# Mutating a minibinder against a DUF1579 domain-containing protein

The binder covers a surface of this DUF1579 domain-containing protein made of tryptophan-rich strands, dotted with acidic residues and bordered by mostly polar loops. Every structure here, like every rise or fall in binding, is a computational estimate rather than a measurement.

Target sequence: MNKTIMGDFLLSSGPATEYADKLMQYGQFVGSWDIDCTWFDSTGAQTQKKGEWHFGWILGGRGVQDVLFVKGAPPENYGTTLRCYDPSLDAWHIVWMQPYGREFVHLIGRKVGDRMINEGCGYNLTQLERWSFTEITASSFVWRGEISTDNGQTWILQQEMRAVRVSS

Starting binder: SKEEYRERAQAIADEVAEIYKSKGGLLSREERRELIQETIDKHKADIPVRDVIIDLGRHSVGR

Predicted structure:
Amino acid sequence: MNKTIMGDFLLSSGPATEYADKLMQYGQFVGSWDIDCTWFDSTGAQTQKKGEWHFGWILGGRGVQDVLFVKGAPPENYGTTLRCYDPSLDAWHIVWMQPYGREFVHLIGRKVGDRMINEGCGYNLTQLERWSFTEITASSFVWRGEISTDNGQTWILQQEMRAVRVSS
Amino acid sequence: SKEEYRERAQAIADEVAEIYKSKGGLLSREERRELIQETIDKHKADIPVRDVIIDLGRHSVGR
Repeated sequence: MNKTIMGDFLLSSGPATEYADKLMQYGQFVGSWDIDCTWFDSTGAQTQKKGEWHFGWILGGRGVQDVLFVKGAPPENYGTTLRCYDPSLDAWHIVWMQPYGREFVHLIGRKVGDRMINEGCGYNLTQLERWSFTEITASSFVWRGEISTDNGQTWILQQEMRAVRVSS
Repeated sequence: SKEEYRERAQAIADEVAEIYKSKGGLLSREERRELIQETIDKHKADIPVRDVIIDLGRHSVGR
């Protein structure tokens, strides 16, 4: 892989000093993770695949960006999320993009207890999205993706990712 | 049977996903919902839109 000038300006080695404790809400995930991805269909049947999730600091440490993919997928199938902290809201602006699937989702993320909770919806989609990082330790977490097709009255688990940090 | 339902629902979701990939941002929210119902009707399926939306999830790499 080639280093680029754009990459040198985009990427940062750590959090910005200002709001550092807030920035660590997503900064804690910086690094690389092996994932067990599970999808739940409408009958409760499960499909599992192995994936990778890599997080890094961006924009002088005021944001966190990731790349997420199923192992063996070509790069055009990857997804990415930008997460930037907004101190005026005490929340994160989050944009998930996966061009191959034509999936673009905007969410607002907040710390709730020991969890990170992200709520929003996809471009021109009717369901609501509620994504969470839970069961967080230094070396593991569980991500859950829930949807609502009734304006938030009920929530259905659609996807779960169980992450283990890659040792160095 | 549950297996037949699952296979039918997955087939519908797969077909919808392929059209989403090909047409992307050309489809409005209403057009996307209409597409789901049209695909259900094409398969002569008694499957609610909600179940197809759930089943579309596996066409996303994750979030």

The binder has three helices and a short tail. Each trial mutates the template, meaning the best design so far.

## Trial 1: p.Asp55Gly, p.Arg58Pro, p.Val61Pro

In binder helix 3, Asp55 hydrogen-bonds to target Ser42 and Arg58 rests on target Trp39. The tail's Val61 nestles among target Leu68, Phe69, Trp96 and Gln98.

These mutations are expected to weaken the complex greatly. No reliable pose emerges, possibly because glycine and proline destabilize the helix end.

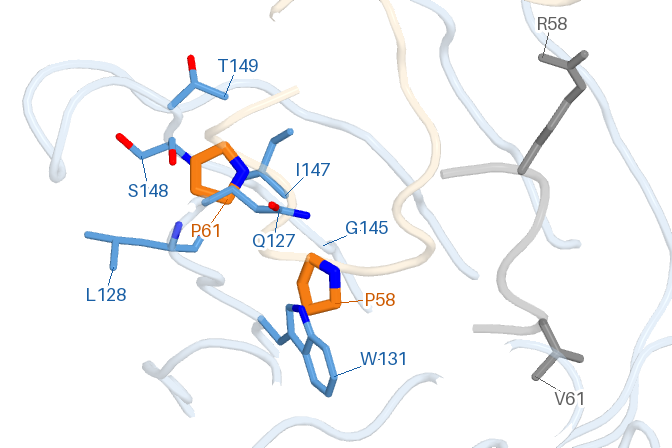
p.Val61Pro and p.Arg58Pro overlaid on the earlier pose near target Trp131 and Ile147, with old side chains gray, new ones orange and target residues blue. In every panel, a dashed line is a polar contact in that particular model; the description keeps to bonds found in a majority of the models.

## Trial 2: p.Tyr20His, p.Lys21Arg, p.Leu27Ala

In helix 1, Tyr20 grazes target Arg102, while Lys21 contacts target Tyr100 and Arg102. The backbone of binder loop residue Leu27 bonds to target Asn124.

Predicted binding after these mutations: improved. His20 hydrogen-bonds with target Arg102, and Arg21 keeps the lysine's contacts. Ala27 makes little contact, and binder Leu26 takes over the bond to Asn124. Histidine's new bonds may explain the gain, though it isn't tested alone. All three mutations enter the template.

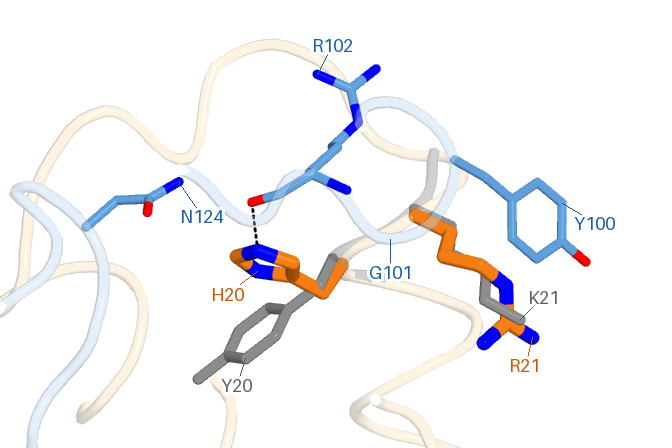
p.Lys21Arg and p.Tyr20His beside target Tyr100, Arg102 and Asn124.

## Trial 3: p.Lys23Tyr, p.Arg29Pro, p.Gly57Leu

Binder loop residue Lys23 has no lasting contact. Arg29, in helix 2, lies against target Leu125 and Thr126, and the backbone of Gly57, in helix 3, bonds to target Trp39.

This variant is predicted to be a far poorer binder than the template. Tyr23 stays unengaged, Pro29 only skims the target, and Leu57 trades Trp39 for target Ile147 and Gln158. Added bulk at 57 may displace helix 3.

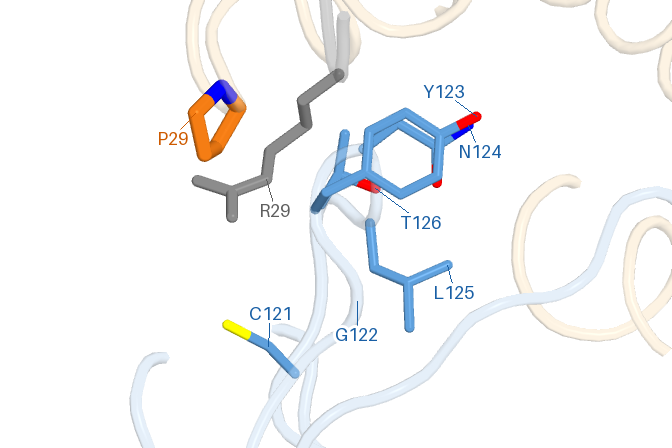
p.Arg29Pro beside target Leu125 and Thr126.

## Trial 4: p.Arg21Leu, p.Ile36Phe

Binder Arg21 leans on target Tyr100, and Ile36, in helix 2, brushes target Thr126.

Think of this pair as a large predicted downgrade to binding. The pose becomes uncertain, so contacts cannot show which mutation is responsible.

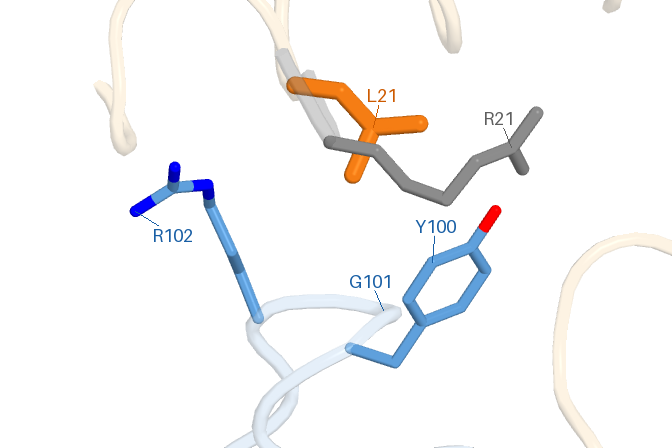
p.Arg21Leu near target Tyr100, Gly101 and Arg102.

## Trial 5: p.Gly24Gln, p.Arg50Trp

Gly24, in a binder loop, lightly touches target Arg102. Arg50, in helix 3, sits against target Thr149.

The computed outcome is a large loss of binding, with no dependable pose. The loop may need glycine's flexibility, or the rigid tryptophan may fit poorly.

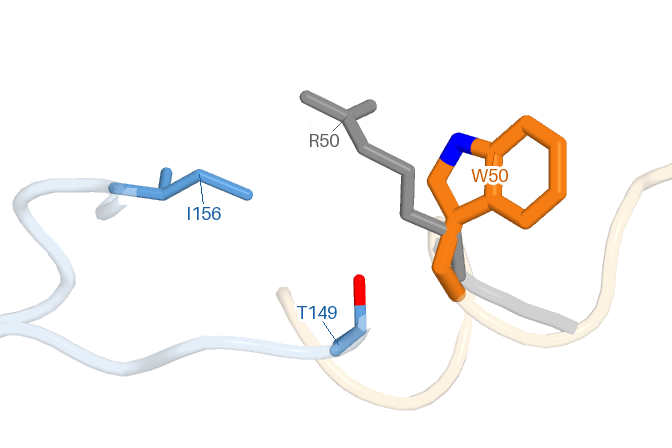
p.Arg50Trp overlaid on the earlier pose near target Thr149 and Ile156.

## Trial 6: p.Ile53Leu, p.Gly57Arg

In helix 3, Ile53 fits against target Gln127 and Thr149, and its backbone bonds to target Gln158. Binder Gly57 adjoins target Trp39.

Note that this pair is expected to weaken the complex sharply. The binder cannot be placed reliably. Both replacements of Gly57 accompany large losses, which suggests limited room there.

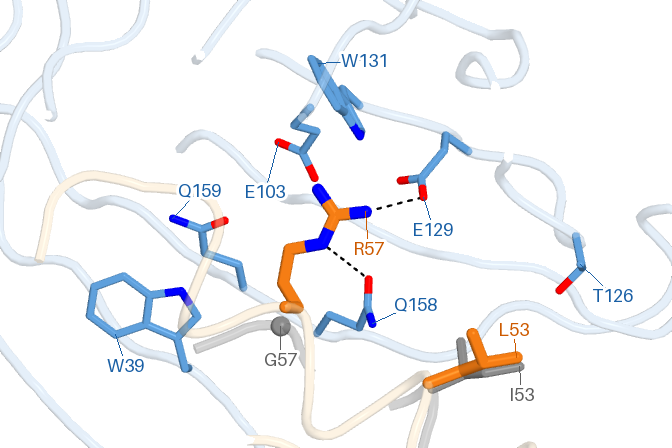
p.Gly57Arg and p.Ile53Leu near target Trp39, Thr126 and Gln158.

## Trial 7: p.Arg29Glu, p.Leu56Ile

Binder Arg29 hydrogen-bonds to the backbone of target Leu125 and touches Thr126. Leu56, in helix 3, grazes target Gln158.

Modelled binding after these mutations: much reduced. Glu29 retains only Thr126, and Ile56 has no stable partner. Reversing the charge at 29 may loosen the hold on this target loop.

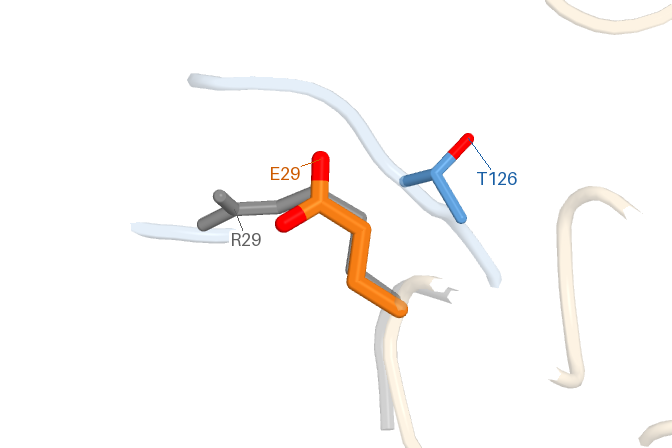
p.Arg29Glu beside target Thr126, with the old binder overlaid on the new pose.

## Trial 8: p.Lys2Leu, p.Ile53Met

Early in helix 1, Lys2 hydrogen-bonds to the backbone of target Thr43. Binder Ile53 meets target Gln127 and Thr149.

The prediction is a poorer binder than the template. Leu2 still touches Thr43, but its side chain cannot hydrogen-bond. Met53 additionally reaches target Thr126, while binder Leu26 loses its bond to target Asn124. The lost bonds may outweigh the extra packing.

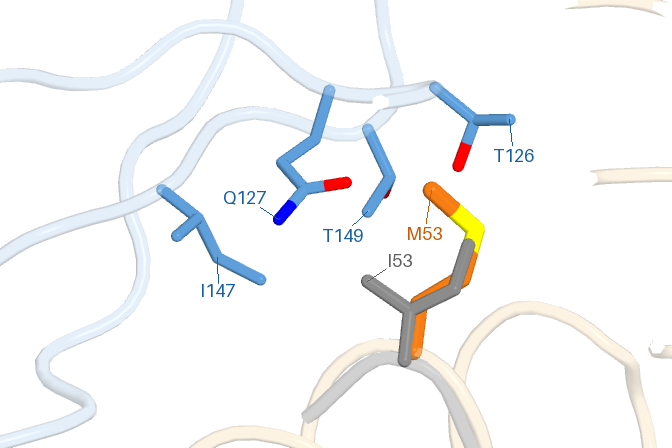
p.Ile53Met among target Thr126, Gln127 and Thr149.

## Trial 9: p.Arg21Gln, p.Arg33Gln, p.Asp55Gly

Binder Arg21 contacts target Tyr100, and Arg33, in helix 2, skims target Thr126. Binder Asp55 bonds to target Ser42 but sits near the like-charged Asp41.

Think of this set as a steep downgrade to predicted binding. As in trial 1, which shares Gly55, no trustworthy pose appears. Losing the Ser42 bonds and some helix stability may cost more than easing the repulsion saves.

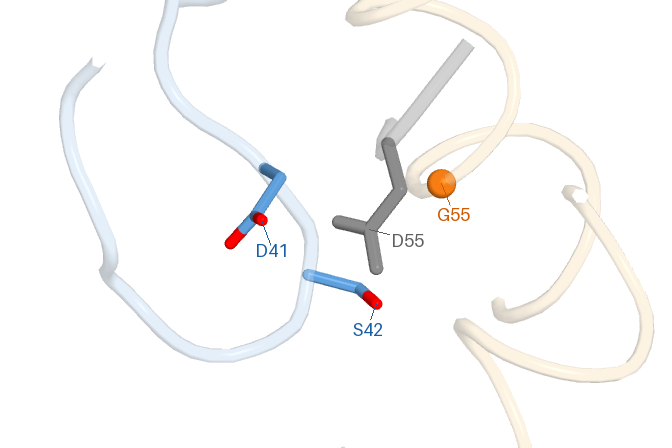
p.Asp55Gly beside target Asp41 and Ser42.

## Trial 10: p.Arg21Ile, p.Leu26Gln, p.Leu56Arg

Binder Arg21 rests on target Tyr100, Leu26 bonds through its backbone to target Asn124, and Leu56 just reaches target Gln158.

The outcome is a large predicted loss of binding. With the pose unresolved, the cause stays open.

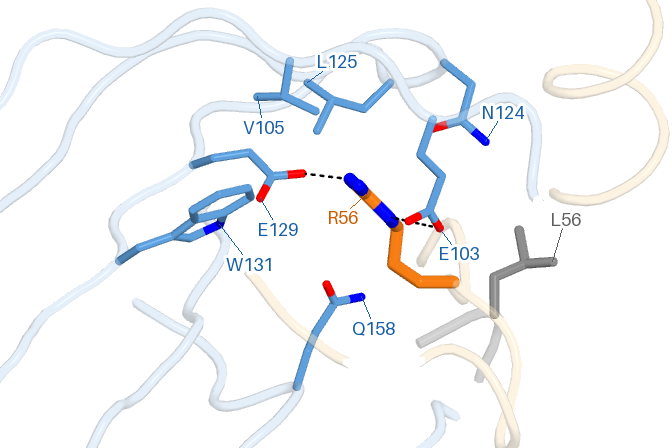
p.Leu56Arg near target Glu103, Glu129 and Gln158.

## Trial 11: p.Lys2Ala, p.Arg29Gln, p.Leu56Met

Binder Lys2 and Arg29 bond to the backbones of target Thr43 and Leu125, respectively, while Leu56 brushes target Gln158.

These mutations are expected to weaken the complex. Gln29 preserves the arginine's contacts, but neither Ala2 nor Met56 holds the target steadily. Losing the Thr43 contact is a plausible cause, consistent with trial 8.

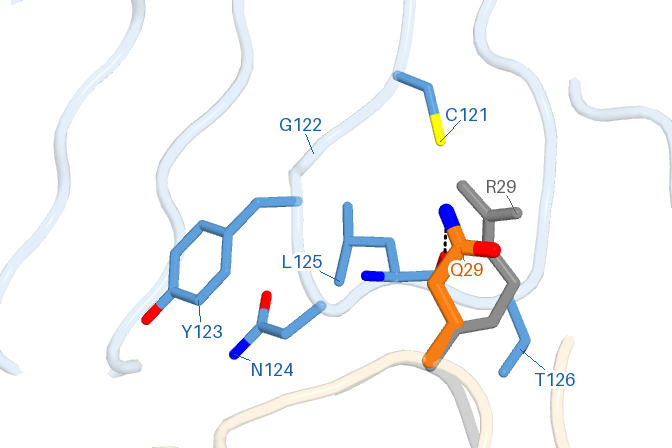
p.Arg29Gln beside target Leu125 and Thr126.

## Trial 12: p.Arg6Asn, p.Arg63Leu

Arg6, in helix 1, touches target Asp41. The binder's last residue, Arg63, lies against target Trp96, Trp131 and Trp143 and forms salt bridges with Glu103 and Glu129.

Predicted binding after this pair: reduced. Asn6 shifts to target Thr43, and Leu63 moves to target Trp39 and Lys49. An aromatic, acidic pocket probably suits arginine's flat, positive tip, which leucine lacks.

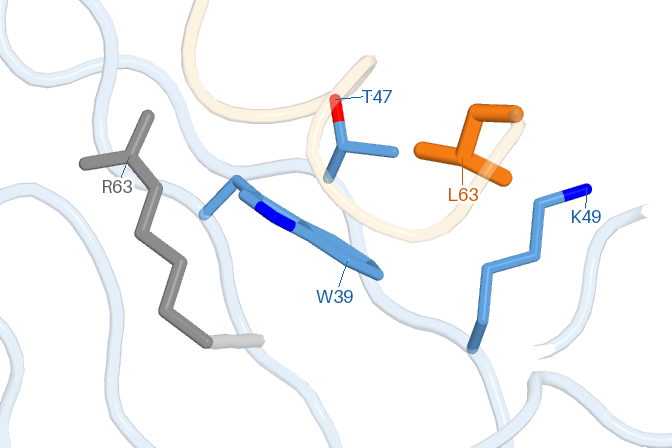
p.Arg63Leu near target Trp39 and Lys49, with the old binder overlaid on the new pose.

## Trial 13: p.Tyr5His, p.Arg21Asn

In helix 1, Tyr5 covers target Thr43, and Arg21 contacts target Tyr100 and Arg102.

This variant is modelled as a poorer binder than the template. Asn21 keeps both partners, but His5 only grazes Thr43, and binder His20 loses its bond to the Arg102 backbone. Helix 1 may be loosening at both ends.

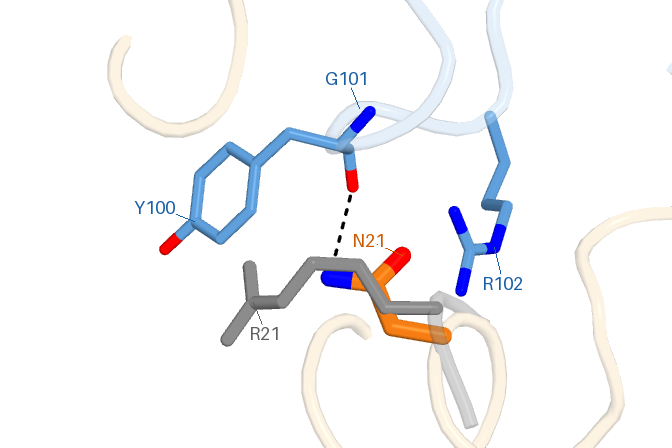
p.Arg21Asn beside target Tyr100, Gly101 and Arg102.

## Trial 14: p.Gln10Glu, p.Arg58Pro

Gln10, in helix 1, hydrogen-bonds to target Asp41, and binder Arg58 lies on target Trp39.

Think of these as a major downgrade to computed binding. No convincing pose remains. Glutamate could repel Asp41, and proline could distort helix 3.

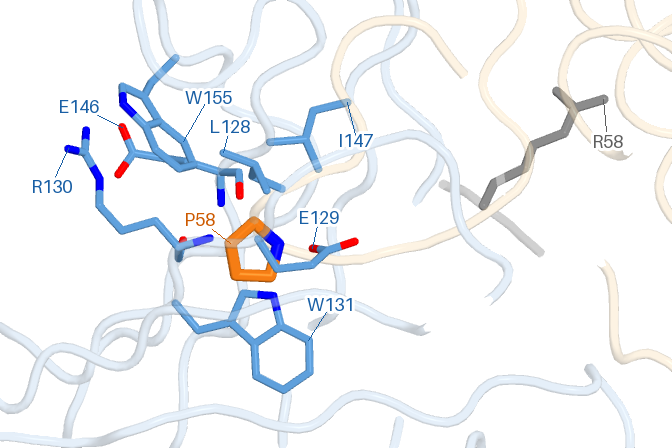
p.Arg58Pro overlaid on the earlier pose near target Glu129, Trp131 and Ile147.

## Trial 15: p.His20Lys, p.Arg21Asp

Binder His20 and Arg21 both hydrogen-bond with target Arg102, and Arg21 also meets target Tyr100.

The predicted outcome is a large loss of binding. Neither new residue keeps a lasting contact, which suggests this end of helix 1 has lost its anchor.

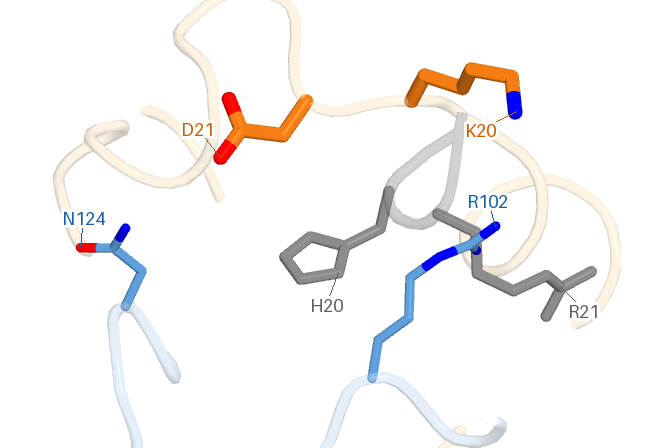
p.His20Lys and p.Arg21Asp near target Arg102 and Asn124, with the old binder overlaid on the new pose.

## Trial 16: p.Leu26Val, p.Ile53Val

Binder Leu26 and Ile53 bond through their backbones to target Asn124 and Gln158, respectively. Ile53 also touches target Gln127 and Thr149.

This pair is expected to strengthen the complex, and both mutations enter the template. The valines keep those contacts. Binder His20 and Arg32 gain contact with Asn124, although Arg21 and Arg63 lose hydrogen bonds to the target. Smaller side chains may let neighbors settle closer, but neither valine is tested alone.

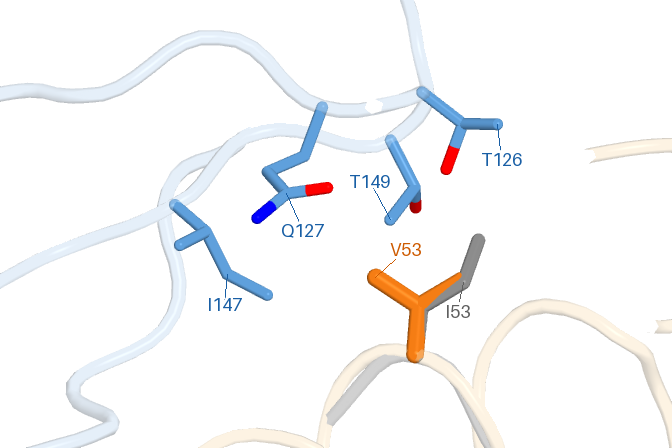
p.Ile53Val among target Gln127, Ile147 and Thr149.

## What this target wants from a binder

The best design comes from trial 16 and is predicted to bind far better than the start. It carries p.Tyr20His, p.Lys21Arg, p.Leu26Val, p.Leu27Ala and p.Ile53Val.

Final binder: SKEEYRERAQAIADEVAEIHRSKGGVASREERRELIQETIDKHKADIPVRDVVIDLGRHSVGR

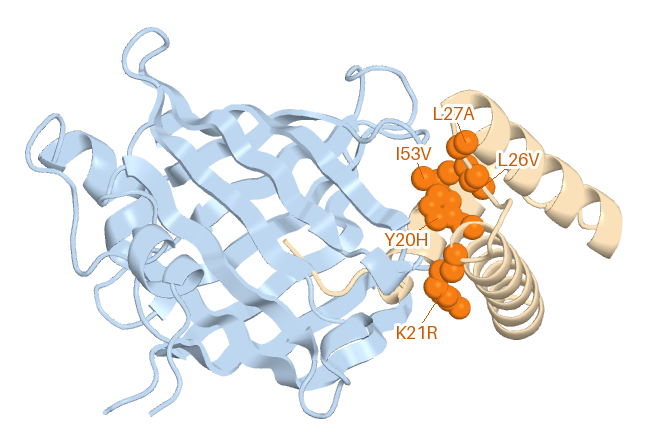
The final complex, with the target pale blue, the binder pale orange and side chains that differ from the start as orange spheres.

Every trial combines mutations, so preferences at single positions are inferences. Along the target's strands, the predictions favor an intact helix 3 with compact hydrophobic residues at 53 and 54, a hydrogen-bonding Asp55 and a tiny Gly57. In the tail, they favor valine at 61 for the hydrophobic patch and arginine at 63 for the aromatic, acidic pocket.

Around the edges, they favor binder His20 and Arg21 against target Tyr100 to Arg102, small residues at 26 and 27 beside target Asn124, and binder Lys2 and Tyr5 on target Thr43. At binder position 29, arginine or glutamine preserves the contact with target Leu125.

They disfavor proline or new glycine in the contacting helices, bulk at 57, and acidic side chains at 10, 21 and 29.